Q: The target is holo-[acyl-carrier-protein] synthase from Eubacteriales: MLEETMSEIVGIGVDMIEISRVLAAYSKESFRKRHFTEEEQQLIAHKEARAATTFAAKEAVVKAMGTGFTGISPIEINILRDPSGRPTVTLFGRAKEKALDLGIDQILLSIADTKEMAIAYATAISSGR

The starting design is an 81-residue minibinder: GDEKELLKIFEEAEKEIKKAKTLEEKIKILAKVKKKFRKPKDYVTEAGQAQKAAMLEHFAQIFSDTIEQLVEIREKKLEKQ

Backbone model:
Amino acid sequence: MLEETMSEIVGIGVDMIEISRVLAAYSKESFRKRHFTEEEQQLIAHKEARAATTFAAKEAVVKAMGTGFTGISPIEINILRDPSGRPTVTLFGRAKEKALDLGIDQILLSIADTKEMAIAYATAISSGR
Amino acid sequence: GDEKELLKIFEEAEKEIKKAKTLEEKIKILAKVKKKFRKPKDYVTEAGQAQKAAMLEHFAQIFSDTIEQLVEIREKKLEKQ
Repeated sequence: MLEETMSEIVGIGVDMIEISRVLAAYSKESFRKRHFTEEEQQLIAHKEARAATTFAAKEAVVKAMGTGFTGISPIEINILRDPSGRPTVTLFGRAKEKALDLGIDQILLSIADTKEMAIAYATAISSGR
Repeated sequence: GDEKELLKIFEEAEKEIKKAKTLEEKIKILAKVKKKFRKPKDYVTEAGQAQKAAMLEHFAQIFSDTIEQLVEIREKKLEKQ
């Protein structure tokens, strides 16, 4: 009864990356357009460390889904903030279709950065149905 | 290095979480994993060790944030019943 309505963790993913490595790559237009949506690039323009935390977040998301980027483009994963400042995940295209096939209703995201490292942790949630 | 050891902790936690049958069991597993990140033994003497200690503290906060979100989801489901 309660067990039939309980949320279930489908998968978890973690990623850590050196901020300097992502910023160096981010200086190249091809890297930006391949890995970041326009909305994400606007957020990164306000705080460049977001390039690294956003990149780590997308890696963590696809790990939580169990897919990696096989058949999924990084721009199909949009990492933004809600009004309270909490990171949010929105999926498009094949990333969205894969999540639906896996029964994933929600992806929770927690991110952090030190002076040198970006850290992201994603939890893929199913409502059990 | 230290990053690989930390990632191994996550990999082991994922295996335990997949075996658990209830959300409460999964939350308990996350709380146990969080404790592994709060008291690193080796950050006493160097700047690199201070950065490692800060990174471990951020991992502990990440698990705390994740647990809080899972509890919120569980509470919402119970209110609907």

Where does it sit?

A: Mostly across the target's strands. Binder helix 1 covers target Ile9, Ile12, Val14 and Met16, helix 2 reaches Ile9, and helix 3 lies along target Arg86, Leu108, Ser110, Ala112, Ile119 and Tyr121. All structures and binding effects here are computed, not measured.

Q: Round 1 changes binder Phe10 to Trp, Phe63 to Met, Ile73 to Lys and Gln81 to Asn. Is predicted binding better, worse or the same as the baseline, the best design so far?

A: Worse. Originally, Phe10 touches target Val14 and Tyr121, Phe63 meets target Tyr121, and Ile73 meets target Leu108. The variant cannot be placed reliably, so contacts cannot identify the culprit. The baseline stays.

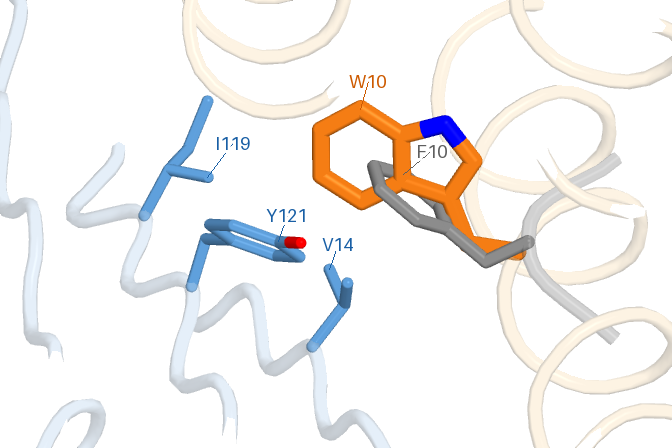
Phe10 to Trp, with the old side chain gray, the new one orange, and target Val14, Ile119 and Tyr121 blue. These views use one predicted model apiece and draw its polar contacts as dashes; the text follows the consensus of the predictions, so the two can differ.

Q: Round 2 changes Phe63 to Val and Gln81 to Asn. True or false: predicted binding is weaker than the baseline's.

A: False; it is roughly equal, and neither is kept. Valine gives up the ring's contact with target Tyr121, suggesting that contact is dispensable. Position 81 has no lasting contact either way.

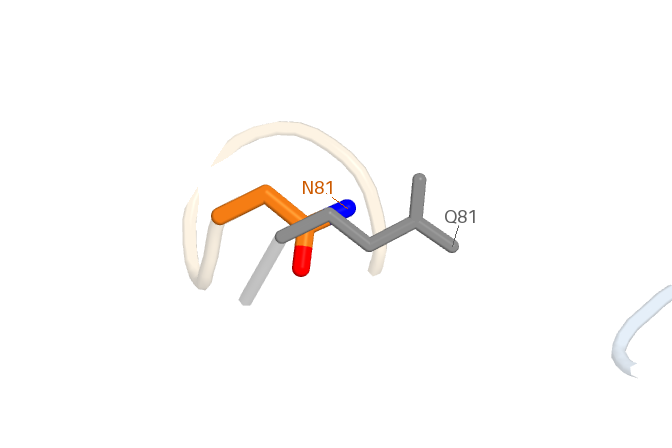
Gln81 to Asn, with the old binder overlaid on the new pose and no target residue near enough to draw.

Q: Is round 3, Lys77 to Asp, predicted to strengthen or weaken binding?

A: To strengthen it greatly. Near the end of helix 3, lysine only grazes target Met6 and Ser7. Aspartate rests against both and hydrogen-bonds to Ser7's backbone and side chain. A short hydrogen-bond acceptor probably suits this loop better than a long, flexible donor. Binder Leu23 and Leu70 also reach target Ile9 as binder Ile17 leaves it. Asp77 joins the baseline.

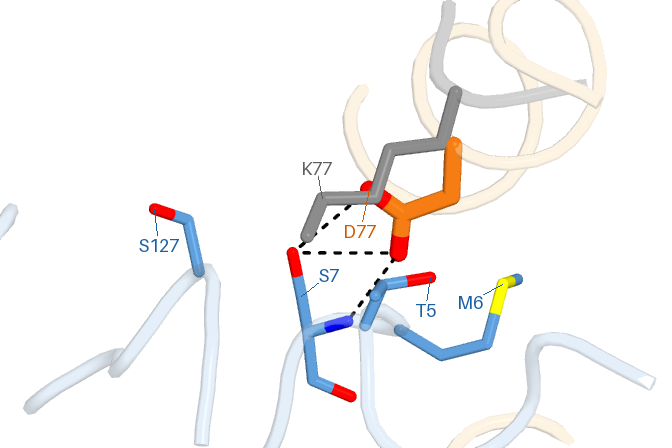
Lys77 to Asp beside target Thr5, Met6, Ser7 and Ser127.

Q: Round 4 changes Lys26 to Arg and Gln69 to Asp. Is predicted binding up, down or flat?

A: Far down, so both are dropped. Arg26 keeps target Ile9 and adds a salt bridge to target Glu8. Asp69 keeps target Leu108 but loses Arg86, whose salt bridge to binder Glu72 also disappears, as does binder Ile62's backbone hydrogen bond to target Ser110. Those losses may outweigh the new charge pair, though neither substitution is isolated.

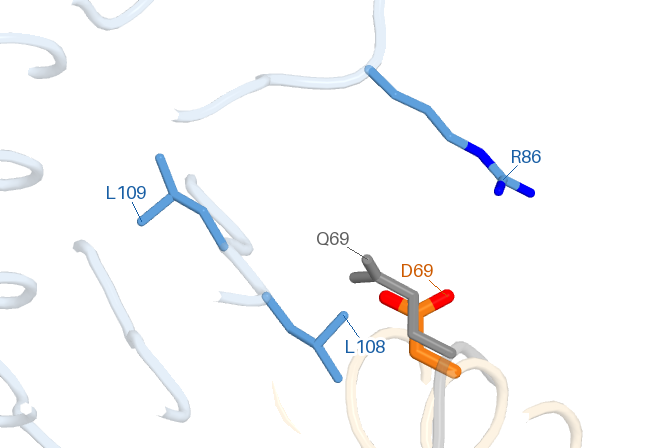
Gln69 to Asp near target Arg86, Leu108 and Leu109.

Q: Quick check on round 5, Leu23 to Tyr: gain, loss or wash?

A: A predicted wash, so leucine stays. This helix 2 position extends its contact from target Ile9 to Ser7 and Glu8, and binder Lys26 gains a hydrogen bond to Ile9's backbone. However, binder Ile73 loses target Ile125, perhaps offsetting the gains.

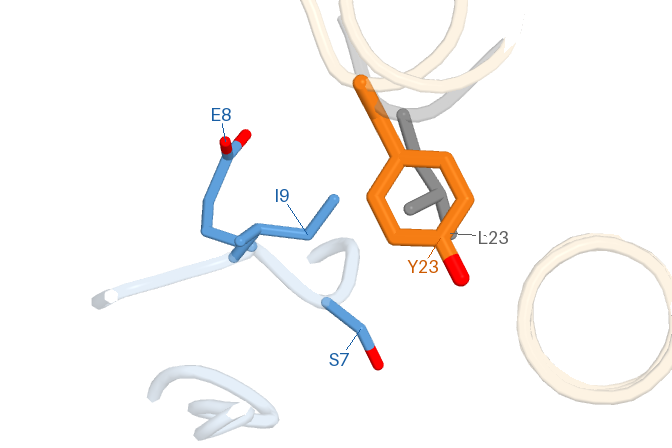
Leu23 to Tyr with target Ser7, Glu8 and Ile9.

Q: Round 6 changes Ile62 to Trp and Asp65 to Leu. Better, worse or the same?

A: Predicted to be far worse, and discarded. In the middle of helix 3, Ile62 nestles among target Ser110, Ile111, Ala112, Ile119 and Tyr121, while binder Asp65 hydrogen-bonds to Ser110. The variant adopts a different pose, with Trp62 on target Ile9 and Leu65 on target Gln106. Excess bulk, the missing polar group, or both could displace it.

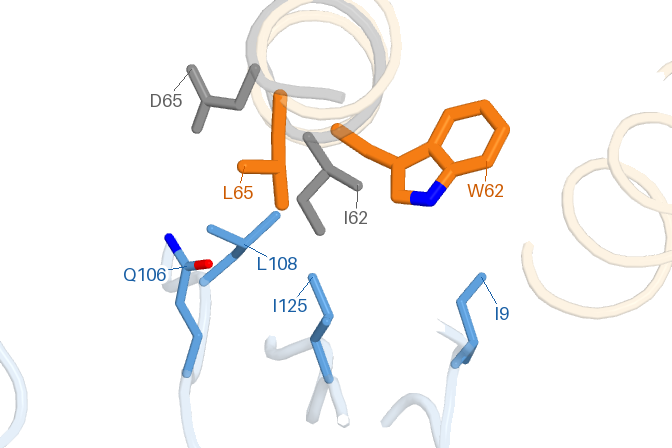
Ile62 to Trp and Asp65 to Leu near target Ile9, Gln106, Leu108 and Ile125, with the old binder overlaid on the new pose.

Q: Round 7 changes Lys26 to Gln. True or false: it is predicted to bind less tightly.

A: False; it binds more tightly in the prediction and becomes the baseline. This helix 2 residue still lies against target Ile9 and now hydrogen-bonds to its backbone. An amide can both donate and accept, which plausibly suits an exposed strand. Binder Ile17 also regains target Ile9, and binder Leu23 reaches target Ser7.

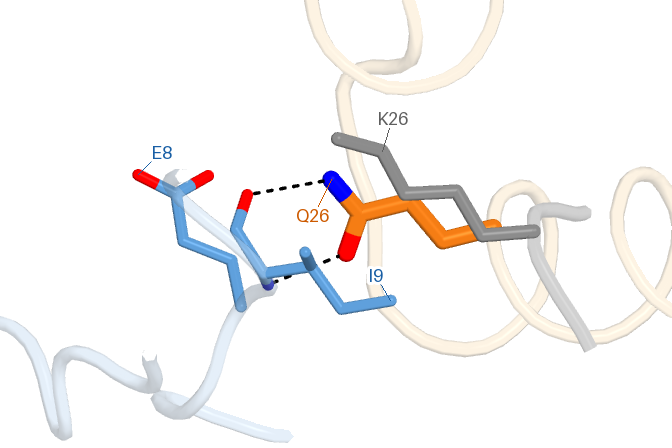
Lys26 to Gln beside target Glu8 and Ile9.

Q: Is round 8, Leu30 to Phe with Asp77 to Tyr, predicted to strengthen or weaken binding?

A: To weaken it greatly, so neither stays. Phe30 makes fuller contact with target Ile9 and Tyr121 than leucine does. Tyr77 still touches target Thr5 but forfeits aspartate's hydrogen bonds to target Met6 and Ser7. Losing those is a likely cause, given round 3, although Phe30 could contribute.

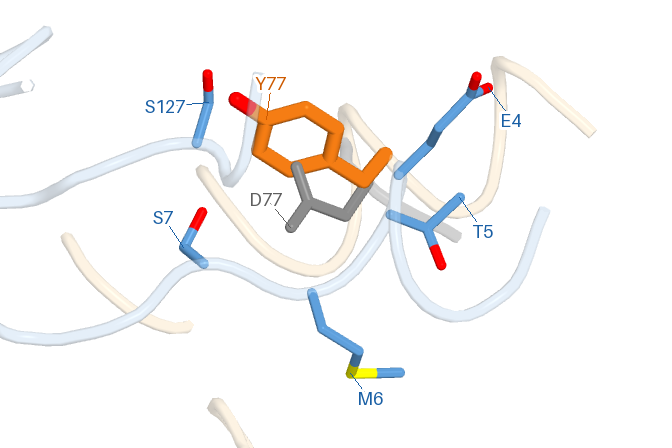
Asp77 to Tyr with target Glu4, Thr5, Met6, Ser7 and Ser127.

Q: Up, down or flat for round 9, binder Leu7 to His?

A: Flat in the prediction, and not kept. Leucine on helix 1 rests on target Val14, whereas histidine only brushes target Val14 and Lys63. Binder Phe59 picks up Val14, possibly compensating, while binder Gln69 lets go of target Leu108 and Leu109.

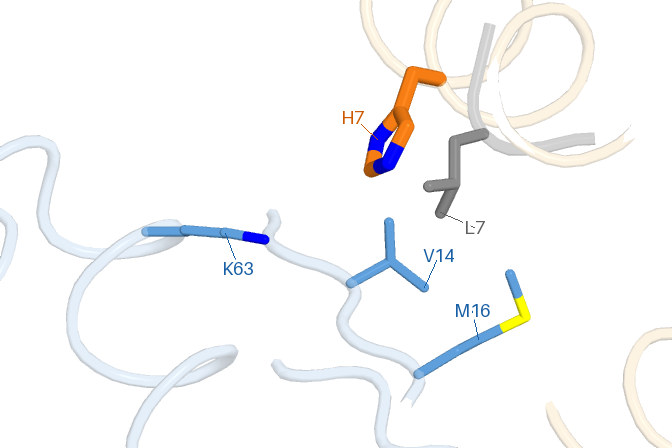
Leu7 to His near target Val14, Met16 and Lys63.

Q: Round 10 changes binder Phe63 to Trp and Gln69 to Leu. Gain, loss or wash?

A: A predicted loss, so the baseline holds. Either ring meets target Tyr121. Leu69 scarcely reaches target Arg86 and Leu108, and cannot make glutamine's hydrogen bond to the Leu109 backbone. Binder Asp65 and Glu72 also lose their polar links to target Ser110 and Arg86. That disruption may explain the result, but either substitution could be responsible.

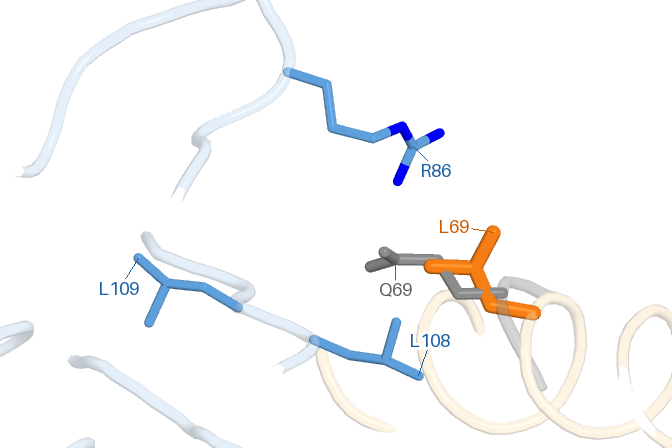
Gln69 to Leu beside target Arg86, Leu108 and Leu109.

Q: Is round 11, Leu70 to Phe, better, worse or the same?

A: Far worse for predicted binding, so leucine remains. From helix 3, it touches target Ile9 and Leu108. Phenylalanine adds target Thr123 and Ile125, yet binder Gln69 loses its hydrogen bond to target Leu109. That bond also vanishes harmlessly in round 9, so the contacts don't explain the drop. The rigid ring may crowd this spot.

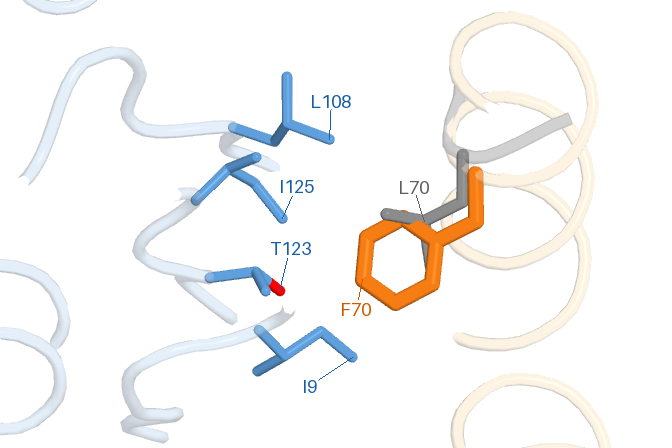
Leu70 to Phe among target Ile9, Leu108, Thr123 and Ile125.

Q: Round 12 changes binder Glu3 to Leu. True or false: predicted binding weakens.

A: False; it is about equal, and Glu3 stays. Both side chains touch target Met16 from the start of helix 1, so extra hydrophobicity seems to offer little here.

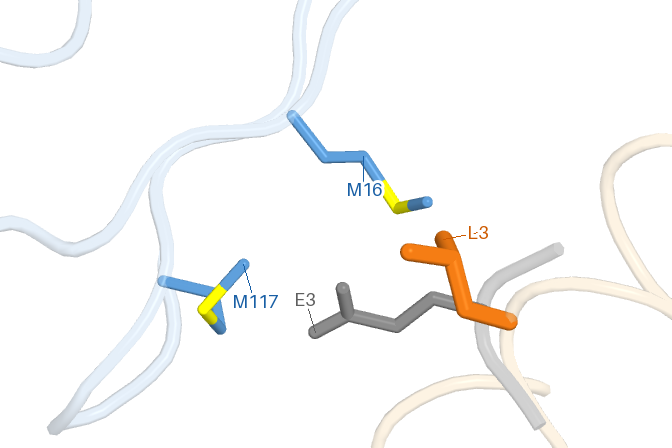
Glu3 to Leu near target Met16 and Met117.

Q: Is round 13, binder Leu7 to Tyr with Phe63 to Val, expected to strengthen or weaken binding?

A: Expected to strengthen it, and both carry forward. Where leucine touches only target Val14, tyrosine spans Val14, Asp15 and Met16 and hydrogen-bonds to Met16's backbone. Binder Glu14 gains a hydrogen bond to target Ile12's backbone, while Val63 gives up target Tyr121. Since the round 2 variant with Val63 is neutral, tyrosine's reach and hydroxyl are the likelier explanation, though it is not tested alone.

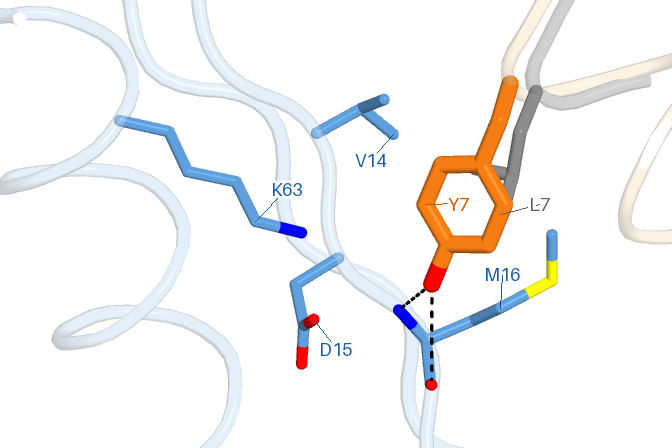
Leu7 to Tyr with target Val14, Asp15, Met16 and Lys63.

Q: Round 14 changes binder Leu6 to Ile and Thr66 to His. Up, down or flat?

A: Predicted binding goes up, and both enter the baseline. Position 6 touches target Met16 either way. On helix 3, Thr66 meets only target Tyr121, whereas histidine contacts target Leu108, Leu109, Tyr121 and Ala122 and hydrogen-bonds to Ser110 and Thr123. A ring with polar nitrogens plausibly suits this mix of hydrophobic groups and hydroxyls, but its effect cannot be separated from Ile6's.

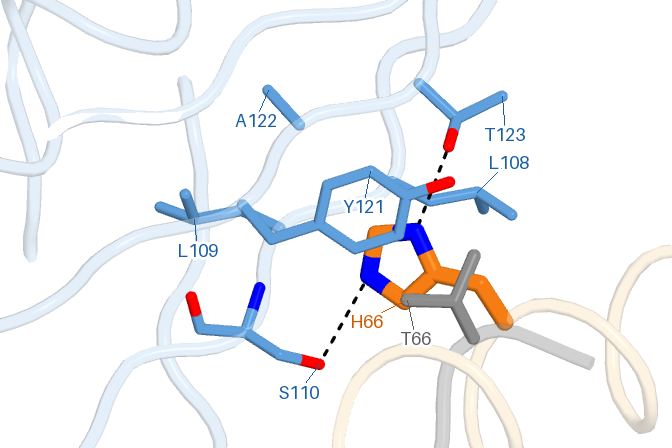
Thr66 to His among target Leu108, Leu109, Ser110, Tyr121, Ala122 and Thr123.

Q: Quick check on round 15, binder Glu3 to Phe: gain, loss or wash?

A: A computed wash, and not adopted. The ring meets target Met16 just as glutamate does, finding no new partner. Binder Gln51 loses a hydrogen bond to target Glu116 without evident cost.

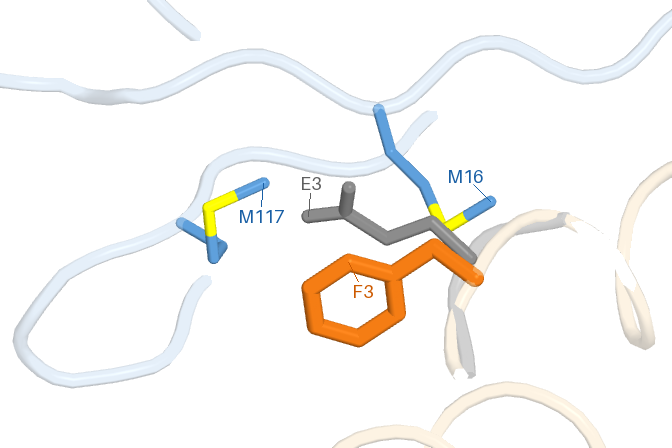
Glu3 to Phe beside target Met16 and Met117.

Q: Is round 16, Ile62 to Met, better, worse or the same?

A: Predicted to be about the same, so isoleucine stays. In this baseline it touches target Ser110 and Tyr121, and flexible methionine adds Ile111, Ala112 and Ile119. Touching more residues does not necessarily improve a design.

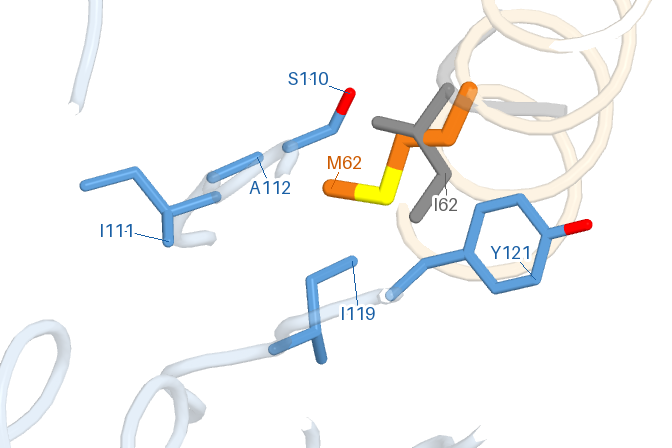
Ile62 to Met with target Ser110, Ile111, Ala112, Ile119 and Tyr121.

Q: Round 17 changes Arg38 to Lys, Pro40 to Leu, Phe59 to Leu and Ile62 to Met. True or false: predicted binding is weaker.

A: False; it is predicted to be tighter, and all four are kept. Met62 spreads out as in round 16, where alone it makes no difference. Leu59 retains target Ile119 but gives up Val14 and Met16. Binder positions 38 and 40 have no lasting target contact before or after. Removing proline might steady helix 2, or Leu59 might accommodate Met62, but the contacts leave the gain unexplained.

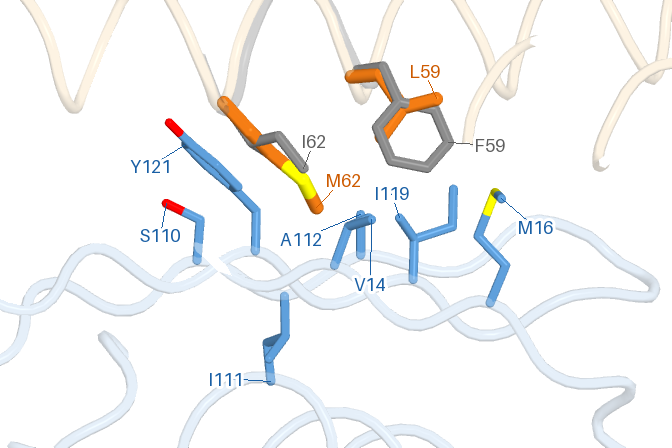
Ile62 to Met and Phe59 to Leu near target Val14, Met16, Ser110, Ile111, Ala112, Ile119 and Tyr121.

Q: Is round 18, binder Glu3 to Trp with Gln69 to Met, predicted to strengthen or weaken binding?

A: Neither; predicted binding stays about the same, and the baseline is unchanged. Tryptophan keeps glutamate's contact with target Met16 and adds Met117, while position 69 rests on target Leu108 either way. Binder Met55 also reaches target Thr114, and binder His58 meets target Ile119. As in rounds 12 and 15, a hydrophobic side chain at position 3 seems to add little, though here its effect cannot be separated from Met69's.

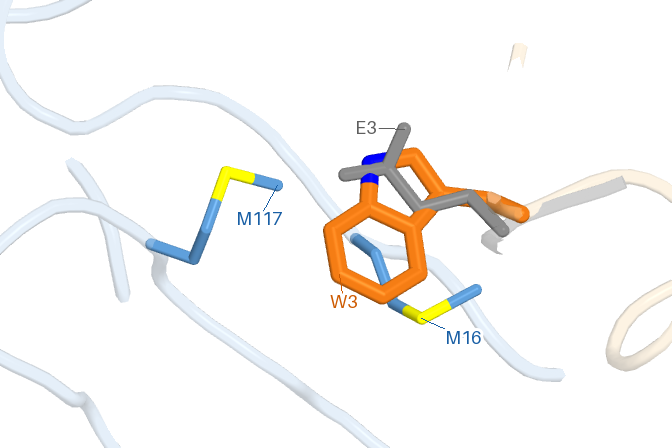
Glu3 to Trp beside target Met16 and Met117.

Q: Which design comes out best overall?

A: The one from round 17: GDEKEIYKIFEEAEKEIKKAKTLEEQIKILAKVKKKFKKLKDYVTEAGQAQKAAMLEHLAQMVSDHIEQLVEIREKDLEKQ

It carries Ile6, Tyr7, Gln26, Lys38, Leu40, Leu59, Met62, Val63, His66 and Asp77. It is predicted to bind far better than the start, and its interface is modelled with confidence.

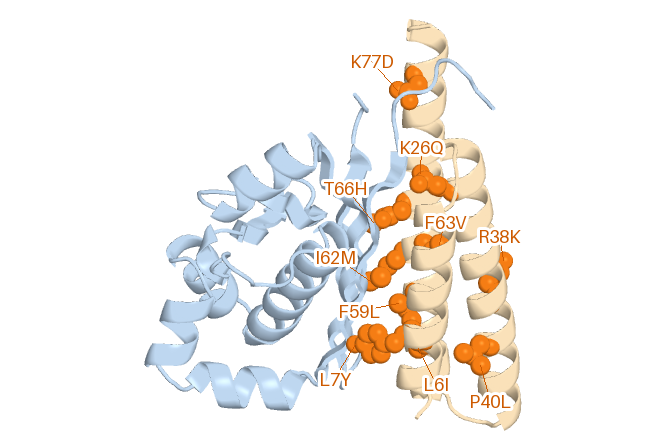
The final complex, with the target pale blue, the binder pale orange and side chains that differ from the start as orange spheres.

Q: What does this target want from a binder?

A: The predictions favor hydrophobic cover over the strands, combined with hydrogen bonds to exposed backbone. For cover, binder Phe10 lies on target Val14 and Tyr121, binder Met55, Leu59 and Met62 gather around target Ile119, and binder Leu70 meets target Ile9, Leu108 and Ile125.

For hydrogen bonds, the clearest evidence supports a short acceptor, aspartate, at binder 77 facing target Ser7, and an amide at 26 facing target Ile9. Paired substitutions also point to polar rings: tyrosine at 7 reaching target Met16, and histidine at 66 between target Ser110 and Thr123.

The predictions disfavor phenylalanine at binder 70, along with combinations that remove Asp77, put Trp62 beside Leu65, or place aspartate or leucine at 69. Binder position 63 needs no ring, and neither tyrosine at 23 nor a hydrophobic residue at 3 offers a predicted benefit.